# Fitting a minibinder to a Sphingorhabdus lipoprotein

How does a small protein grip a surface where charged, polar and aromatic side chains sit close together? Polar groups need new partners when they give up water, while aromatic rings offer broad faces to cover. That is the problem at this site on a lipoprotein from Sphingorhabdus.

Target sequence: MRWNHLILLPLLALAACVPSKPEPVPQPKPQPAPPAVVEAPKPVRPTGEWIDWPLAPGTWVYRTDARGSLALFGPAGANATVTLRCDRSRSRIYLSVNGSGHSGTFLIRTSSTMKAFEPVQASNEPPYVAAEIMPRDAILDAIAYSRGRFAVEVGGLRPLAIPNWNEISRVVEDCRS

Starting binder, 63 residues: QDENPDLSDAEYRRAKKIINKYYGQPDKPREIAADYAAQGFEVEDPRALAKDSKGFARYVRRR

Predicted structure:
């Protein structure tokens, strides 16, 4: 039946290259990263444990759109500091942070576990660096149920401690339903 | 920022799932308290909890 085309489609990236997905605004699409030669120096890391870092300022806002849903975190009137997007057609969740000049890893820390991802430059104006996360990845549950906060450390960018409000759970559930 | 270290991770997750059902509904303190009680929790000041759902852990205790 129709199932022979589904998953066995070899989770292979070839499908990712063939489908000409429309270019929506800020998407976690790999661009040719800036050449390694422009790699910026790593910022000074705050001292102490991530649980004790000051929370980044802002609030979460939940929205739906044609791609699925997203949650945006940041101060009112500014570009979002962090976004979490459910892209239904790609069956992917993207966690993005505002910034450029990334290096190394995209590390997520929670009260129960941590996980590293390969950072990709998702857009340049305004600049965002993203981690591509499978919708059933346990790290998403660890983020949603972390005690009060989670942290994001992207090489080359300032580390962030972020409150884990209910909007996160909504976006994750949207990509699992 | 562990607002209630006496709750285990499993208890914290269950408690958050309860308050998540009432997100954006600050006028439901009786329903919130009843749902918590049904899961073996006690709620200290259900009205305050309903208005401060993001800080839910401060208001919830294991029975």
């Amino acid at each position: 039946m129709r199932w022979n085309h589904l998953i066995l489609l070899p989770l292979l990236a070839l499908a990712a290259c063939v489908p000409s997905k429309p270019e929506p605004v800020p998407q976690p699409k790999p661009q040719p990263a800036p050449p390694a030669v422009v790699e910026a120096p790593k910022p000074v890391r705050p001292t102490g444990e991530w649980i004790d870092w000051p929370l980044a300022p802002g609030t979460w806002v939940y929205r739906t759109d044609a791609r699925g849903s997203l949650a945006l975190f940041g101060p009112a009137g500014a570009n979002a500091t962090v976004t979490l997007r459910c892209d239904r057609s790609r069956s992917r969740i993207y966690l993005s942070v505002n910034g450029s000049g990334h290096s190394g890893t995209f590390l997520i820390r929670t009260s129960s576990t941590m996980k590293a991802f390969e950072p990709v430059q998702a857009s340049n104006e305004p600049p965002y660096v993203a981690a591509e996360i499978m919708p059933r990845d346990a790290i998403l549950d660890a983020i949603a149920y972390s005690r009060g906060r989670f942290a994001v450390e992207v090489g080359g960018l300032r580390p962030l401690a972020i409150p884990n409000w209910n909007e996160i759970s909504r976006v994750v559930e949207d990509c699992r339903s | 920022q562990d607002e209630n270290p006496d709750l285990s991770d499993a208890e914290y997750r269950r408690a958050k799932k309860i308050i998540n059902k009432y997100y954006g509904q600050p006028d439901k303190p009786r329903e919130i308290a009843a749902d918590y009680a049904a899961q073996g929790f006690e709620v200290e000041d259900p009205r305050a909890l309903a208005k401060d759902s993001k800080g839910f852990a401060r208001y919830v205790r294991r029975r």

Each mutant alters the binder and is compared with the working design, the best so far. None of these binders has been made or assayed; structures and outcomes alike are predictions.

## The N-terminal loop and first helix

What does Q1V+R13E+K17Y do? Gln1 in the binder's opening loop rests on target Arg149, while Arg13 and Lys17 in its first helix lie against target Tyr145.

Result: The mutant is predicted to weaken binding greatly, and the model finds no reliable placement for it. Losing positive charge near the target's Asp141 may contribute.

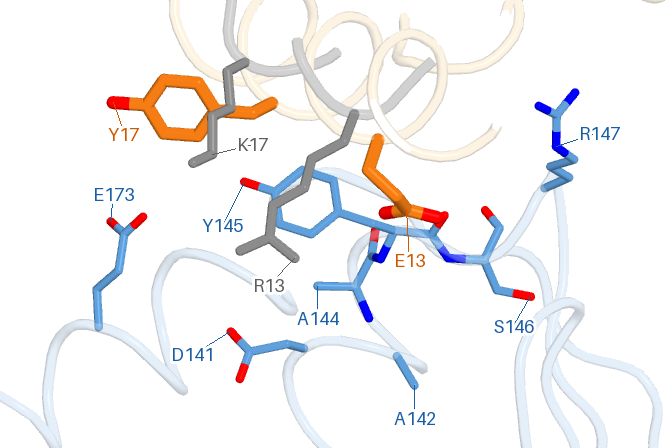
R13E and K17Y near target Tyr145 and Asp141, with old side chains gray, new ones orange and target residues blue. Throughout, dashed lines are the polar contacts of just the one model drawn; a bond that most other predictions lack is treated as absent in the text.

How does D2Q+L7I+R13N fare? In the binder's loop, Asp2 forms a salt bridge and Leu7 a backbone hydrogen bond with target Arg147; Arg13 touches target Tyr145.

Result: It is far less likely to bind, by the model, and its position is uncertain. Neutral glutamine cannot keep the salt bridge, one possible cost.

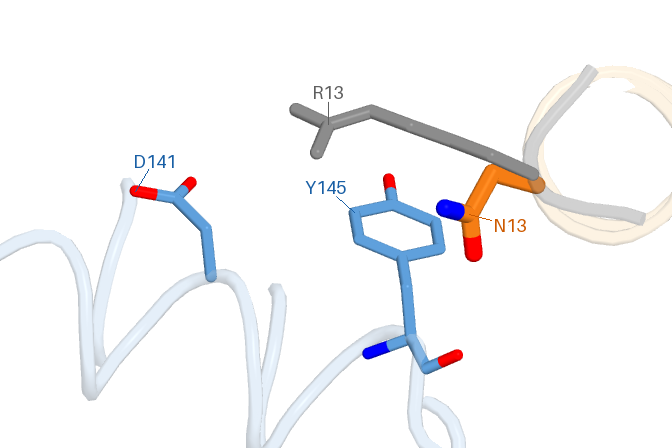
R13N beside target Asp141 and Tyr145.

What about the aromatic set D9Y+K17W+K54W? Helix residue Asp9 pairs with target Arg147, Lys17 meets target Tyr145, and Lys54, in a later loop, leans on target Trp165.

Result: The combination is predicted to be severely damaging. No dependable complex emerges, perhaps because a charge pair disappears while bulky rings arrive.

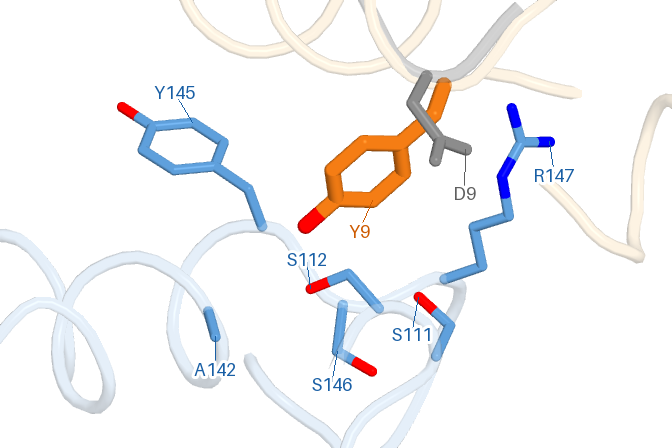
D9Y near target Tyr145, Ser146 and Arg147.

What follows from Q1N+K16F? Gln1 touches target Arg149. Helix residue Lys16 lies along target Tyr145 and hydrogen-bonds to the target backbone at Ala144 and Asn164.

Result: The pair is predicted to impair binding sharply, leaving no convincing arrangement. Phenylalanine's side chain cannot donate lysine's hydrogen bonds, a plausible cause.

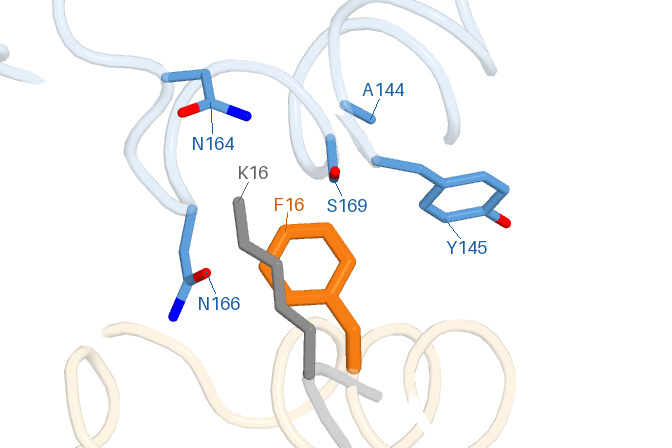
K16F among target Ala144, Tyr145 and Asn164.

## The first helix and the loops beyond it

What happens with R13I+Y23F? Arg13 contacts target Tyr145, while Tyr23, just past the first helix, sits against target Asn166 and Glu167 and hydrogen-bonds to the latter.

Result: These changes are predicted to strengthen binding greatly, and both enter the working design. Ile13 still covers target Tyr145, and Phe23 reaches target Tyr62 and Arg170 as well as Asn166 and Glu167. Binder Asn20 moves its hydrogen bond from target Asn166 to Ser169, and binder Ser53 bonds to Asn166. Dropping the hydroxyl may let the ring settle more fully, and isoleucine may suit an aromatic neighbor, but their contributions cannot be separated.

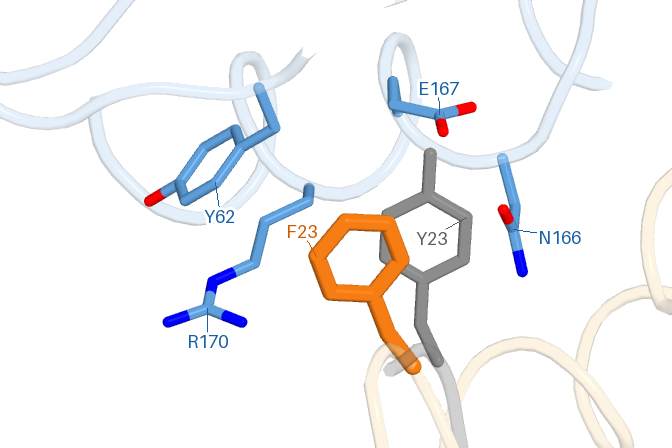
Y23F among target Tyr62, Asn166, Glu167 and Arg170.

How does Y12H+K16R+S53R compare? Helix residue Tyr12 lies against target Arg147 and bonds to the Gly148 backbone. Lys16 holds the target backbone, and loop residue Ser53 bonds to target Asn166.

Result: The model makes this mutant much less likely to bind and cannot place it securely. Arginine preserves lysine's charge, but its broad tip may not fit the same acceptors.

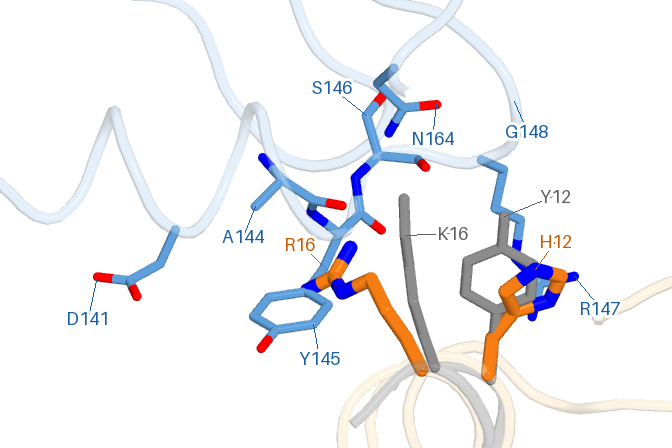
Y12H and K16R near target Ala144, Arg147 and Asn164.

What does E31A+D52R+K54H bring? Glu31 in the second helix and Asp52 in a loop lack lasting target contacts, while Lys54 touches target Trp165.

Result: The set is predicted to be advantageous, and all three changes are carried forward. His54 rests on target Trp165; Ala31 and Arg52 make no steady contact. Binder Ser53 trades its earlier bond for backbone hydrogen bonds with target Asn166 and a bond to Glu167. Meanwhile, binder Asp2 loses its salt bridge and Tyr12 its bond to target Gly148. A better-seated loop could explain the gain, though no single change can claim it.

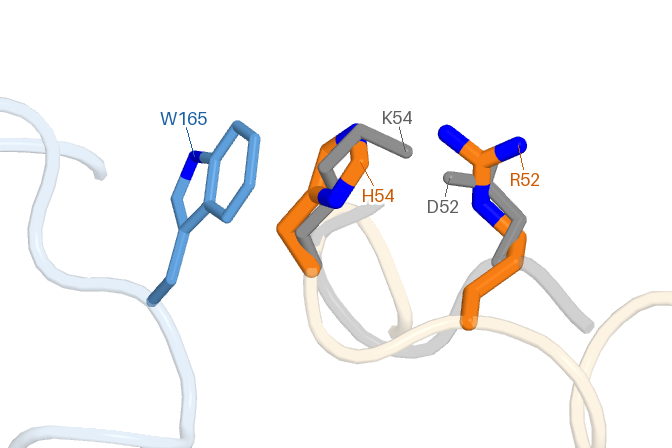
D52R and K54H with target Trp165.

Where does Q1N+F23I lead? Gln1 now has no steady partner, while Phe23 spans target Tyr62, Asn166, Glu167 and Arg170.

Result: This pair is predicted to weaken binding substantially. Asn1 only grazes target Gly148 and Arg149, and Ile23 loses target Tyr62 and Glu167. A short, branched side chain probably lacks the ring's reach.

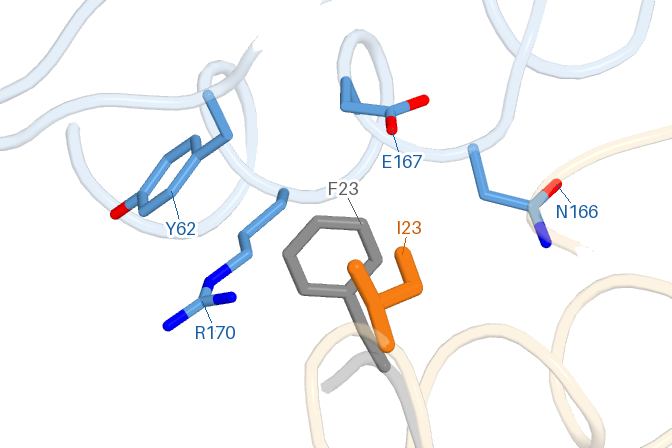
F23I facing target Tyr62, Asn166, Glu167 and Arg170.

What is the effect of P5I+K16E? Loop residue Pro5 brushes target Arg147, and Lys16 bonds to the target backbone at Ala144 and Asn164.

Result: Binding is predicted to be badly impaired, with no trustworthy docking. Glutamate would point negative charge toward carbonyl oxygens, a likely mismatch.

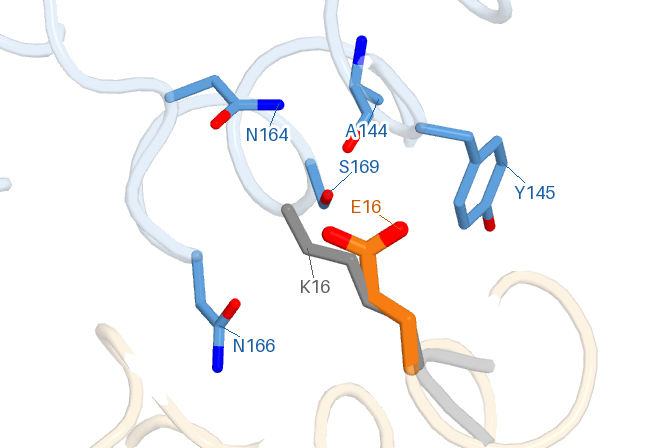
K16E near target Ala144, Tyr145 and Asn164.

And K16R+K17F+H54F? Both lysines contact target Tyr145, Lys16 also holds the target backbone, and His54 meets target Trp165.

Result: Together they are predicted to be highly damaging, and the binder's position is unresolved. Both mutants containing K16R fare poorly, hinting that charge alone is insufficient, although neither isolates it.

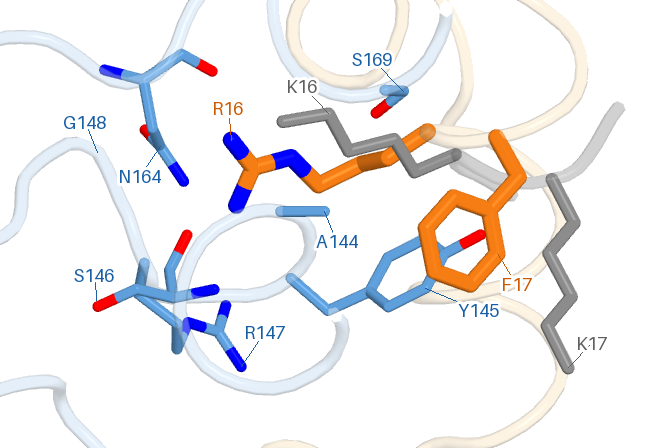
K16R and K17F around target Ala144, Tyr145 and Asn164.

What comes of D2E+I13R+F23Y, which restores two starting residues? Asp2 skims target Gly148, Ile13 covers target Tyr145, and Phe23 occupies the patch beside target Tyr62.

Result: By the model, binding becomes far less likely. Glu2 grazes target Trp165 and Arg13 keeps target Tyr145. Tyr23 regains its bond to target Glu167 but loses Tyr62 and Arg170, suggesting that this bond is a poor trade for broader packing.

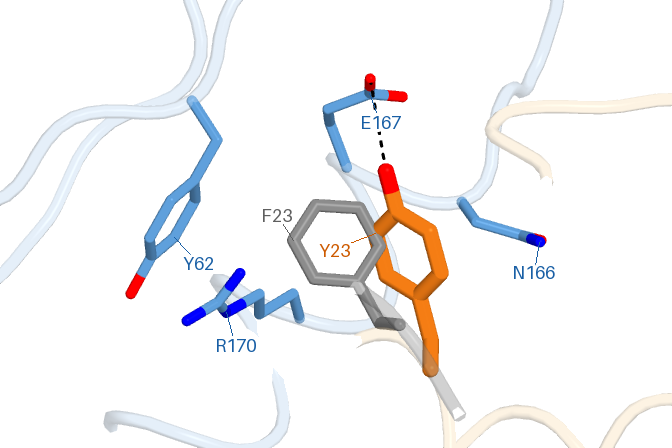
F23Y beside target Tyr62, Glu167 and Arg170.

## Around target Arg147 and Trp165

How does the binder respond to S8W+Y12N? Loop residue Ser8 makes a backbone hydrogen bond to target Arg147, and Tyr12 lies against that same arginine.

Result: The changes are predicted to impair binding severely, and no clear complex forms in the model. Asparagine may offer the arginine too little surface, or tryptophan may crowd the loop.

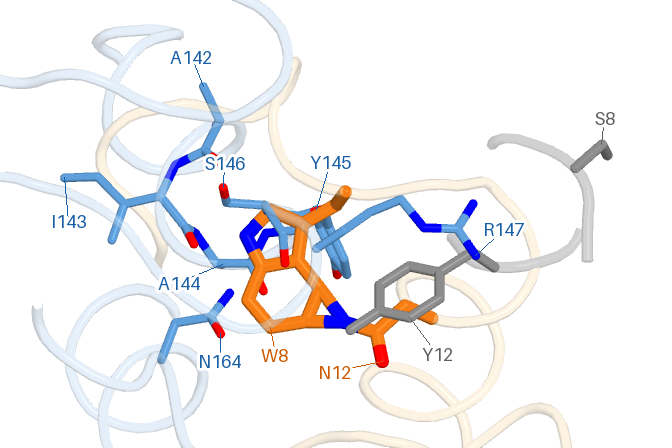
S8W and Y12N near target Ser146 and Arg147.

What about Q1D+L7V+K17S? Gln1 has no lasting contact, Leu7 bonds through its backbone to target Arg147, and Lys17 touches target Tyr145.

Result: This mutant is predicted to weaken binding greatly. Asp1 stays free, and Val7 and Ser17 keep the old contacts, but the binder shifts. Its Asn4 and Pro5 form new bonds to target Arg147, while Lys16 loses its bonds to the target backbone, possibly the costlier event.

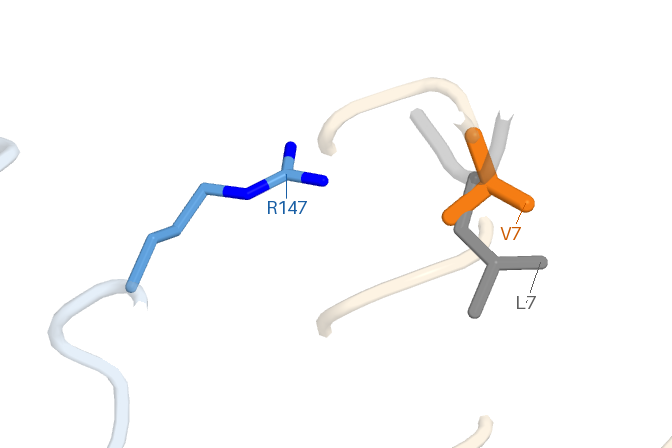
L7V next to target Arg147.

How does L7E+N20H+H54V turn out? Leu7 bonds to target Arg147, helix residue Asn20 bonds to target Ser169, and His54 rests on target Trp165.

Result: The trio is predicted to be very damaging, with no settled binding position. Histidine may not reproduce asparagine's hydrogen bond, and valine offers tryptophan less surface.

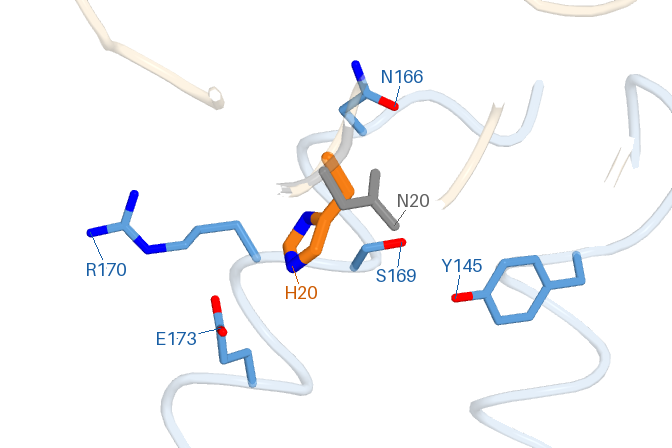
N20H near target Asn166, Ser169 and Arg170.

What does P5E+L7Y+H54W do to the loops? Pro5 lightly contacts target Arg147, Leu7 bonds to it, and His54 meets target Trp165.

Result: The mutant is much less likely to bind, by the model, although all three positions keep their contacts. Binder Lys16 swaps the target's Asn164 backbone for Asn166, and Phe23 loses target Tyr62. Larger loop residues may nudge these other contacts out of register.

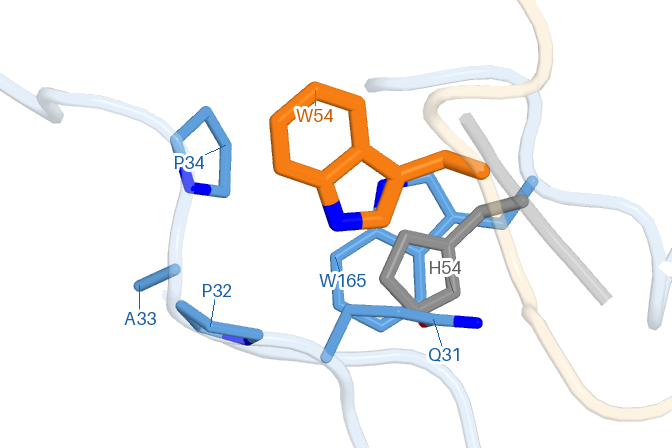
H54W with target Trp165, Pro32 and Pro34.

What happens under F23Y+H54R? Phe23 lies across target Tyr62, Asn166, Glu167 and Arg170, and His54 against target Trp165.

Result: The pair is predicted to weaken binding sharply. Tyr23 bonds to target Glu167 and keeps Arg170 but loses Tyr62. Arg54 still touches target Trp165, while binder Ser53 gives up a backbone bond to target Asn166. Either loss could matter.

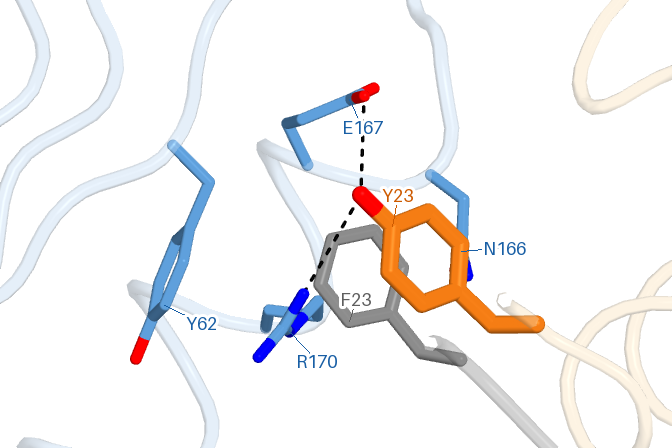
F23Y amid target Tyr62, Asn166, Glu167 and Arg170.

## The interface as a whole

The best design carries R13I+Y23F+E31A+D52R+K54H. Its modelled interface is confident, and it is predicted to be far more likely to bind than the start.

Final sequence: QDENPDLSDAEYIRAKKIINKYFGQPDKPRAIAADYAAQGFEVEDPRALAKRSHGFARYVRRR

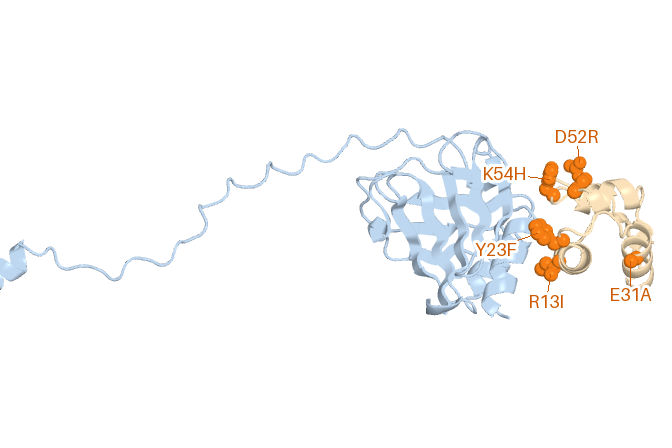
The final complex, target pale blue and binder pale orange, with side chains that differ from the start as orange spheres.

The predictions favor a binder that surrounds target Arg147 with an acid at position 9, an aromatic ring at 12 and backbone hydrogen bonds from 4, 7 and 8. Along the first helix, they favor nonpolar Ile13 and long-chained Lys17 against target Tyr145, Lys16 donating to the target backbone at Ala144 and Asn164, and a small amide at 20 for target Ser169.

In the later loops, the preferred arrangement has Phe23 reaching target Tyr62 and Arg170, Ser53 bonding to target Asn166 and Glu167, and His54 on target Trp165.

The predictions discourage replacing Lys16, putting tyrosine or isoleucine at 23, and stripping away the partners of target Arg147. Every mutant combines several changes, so these preferences for individual positions remain inferences.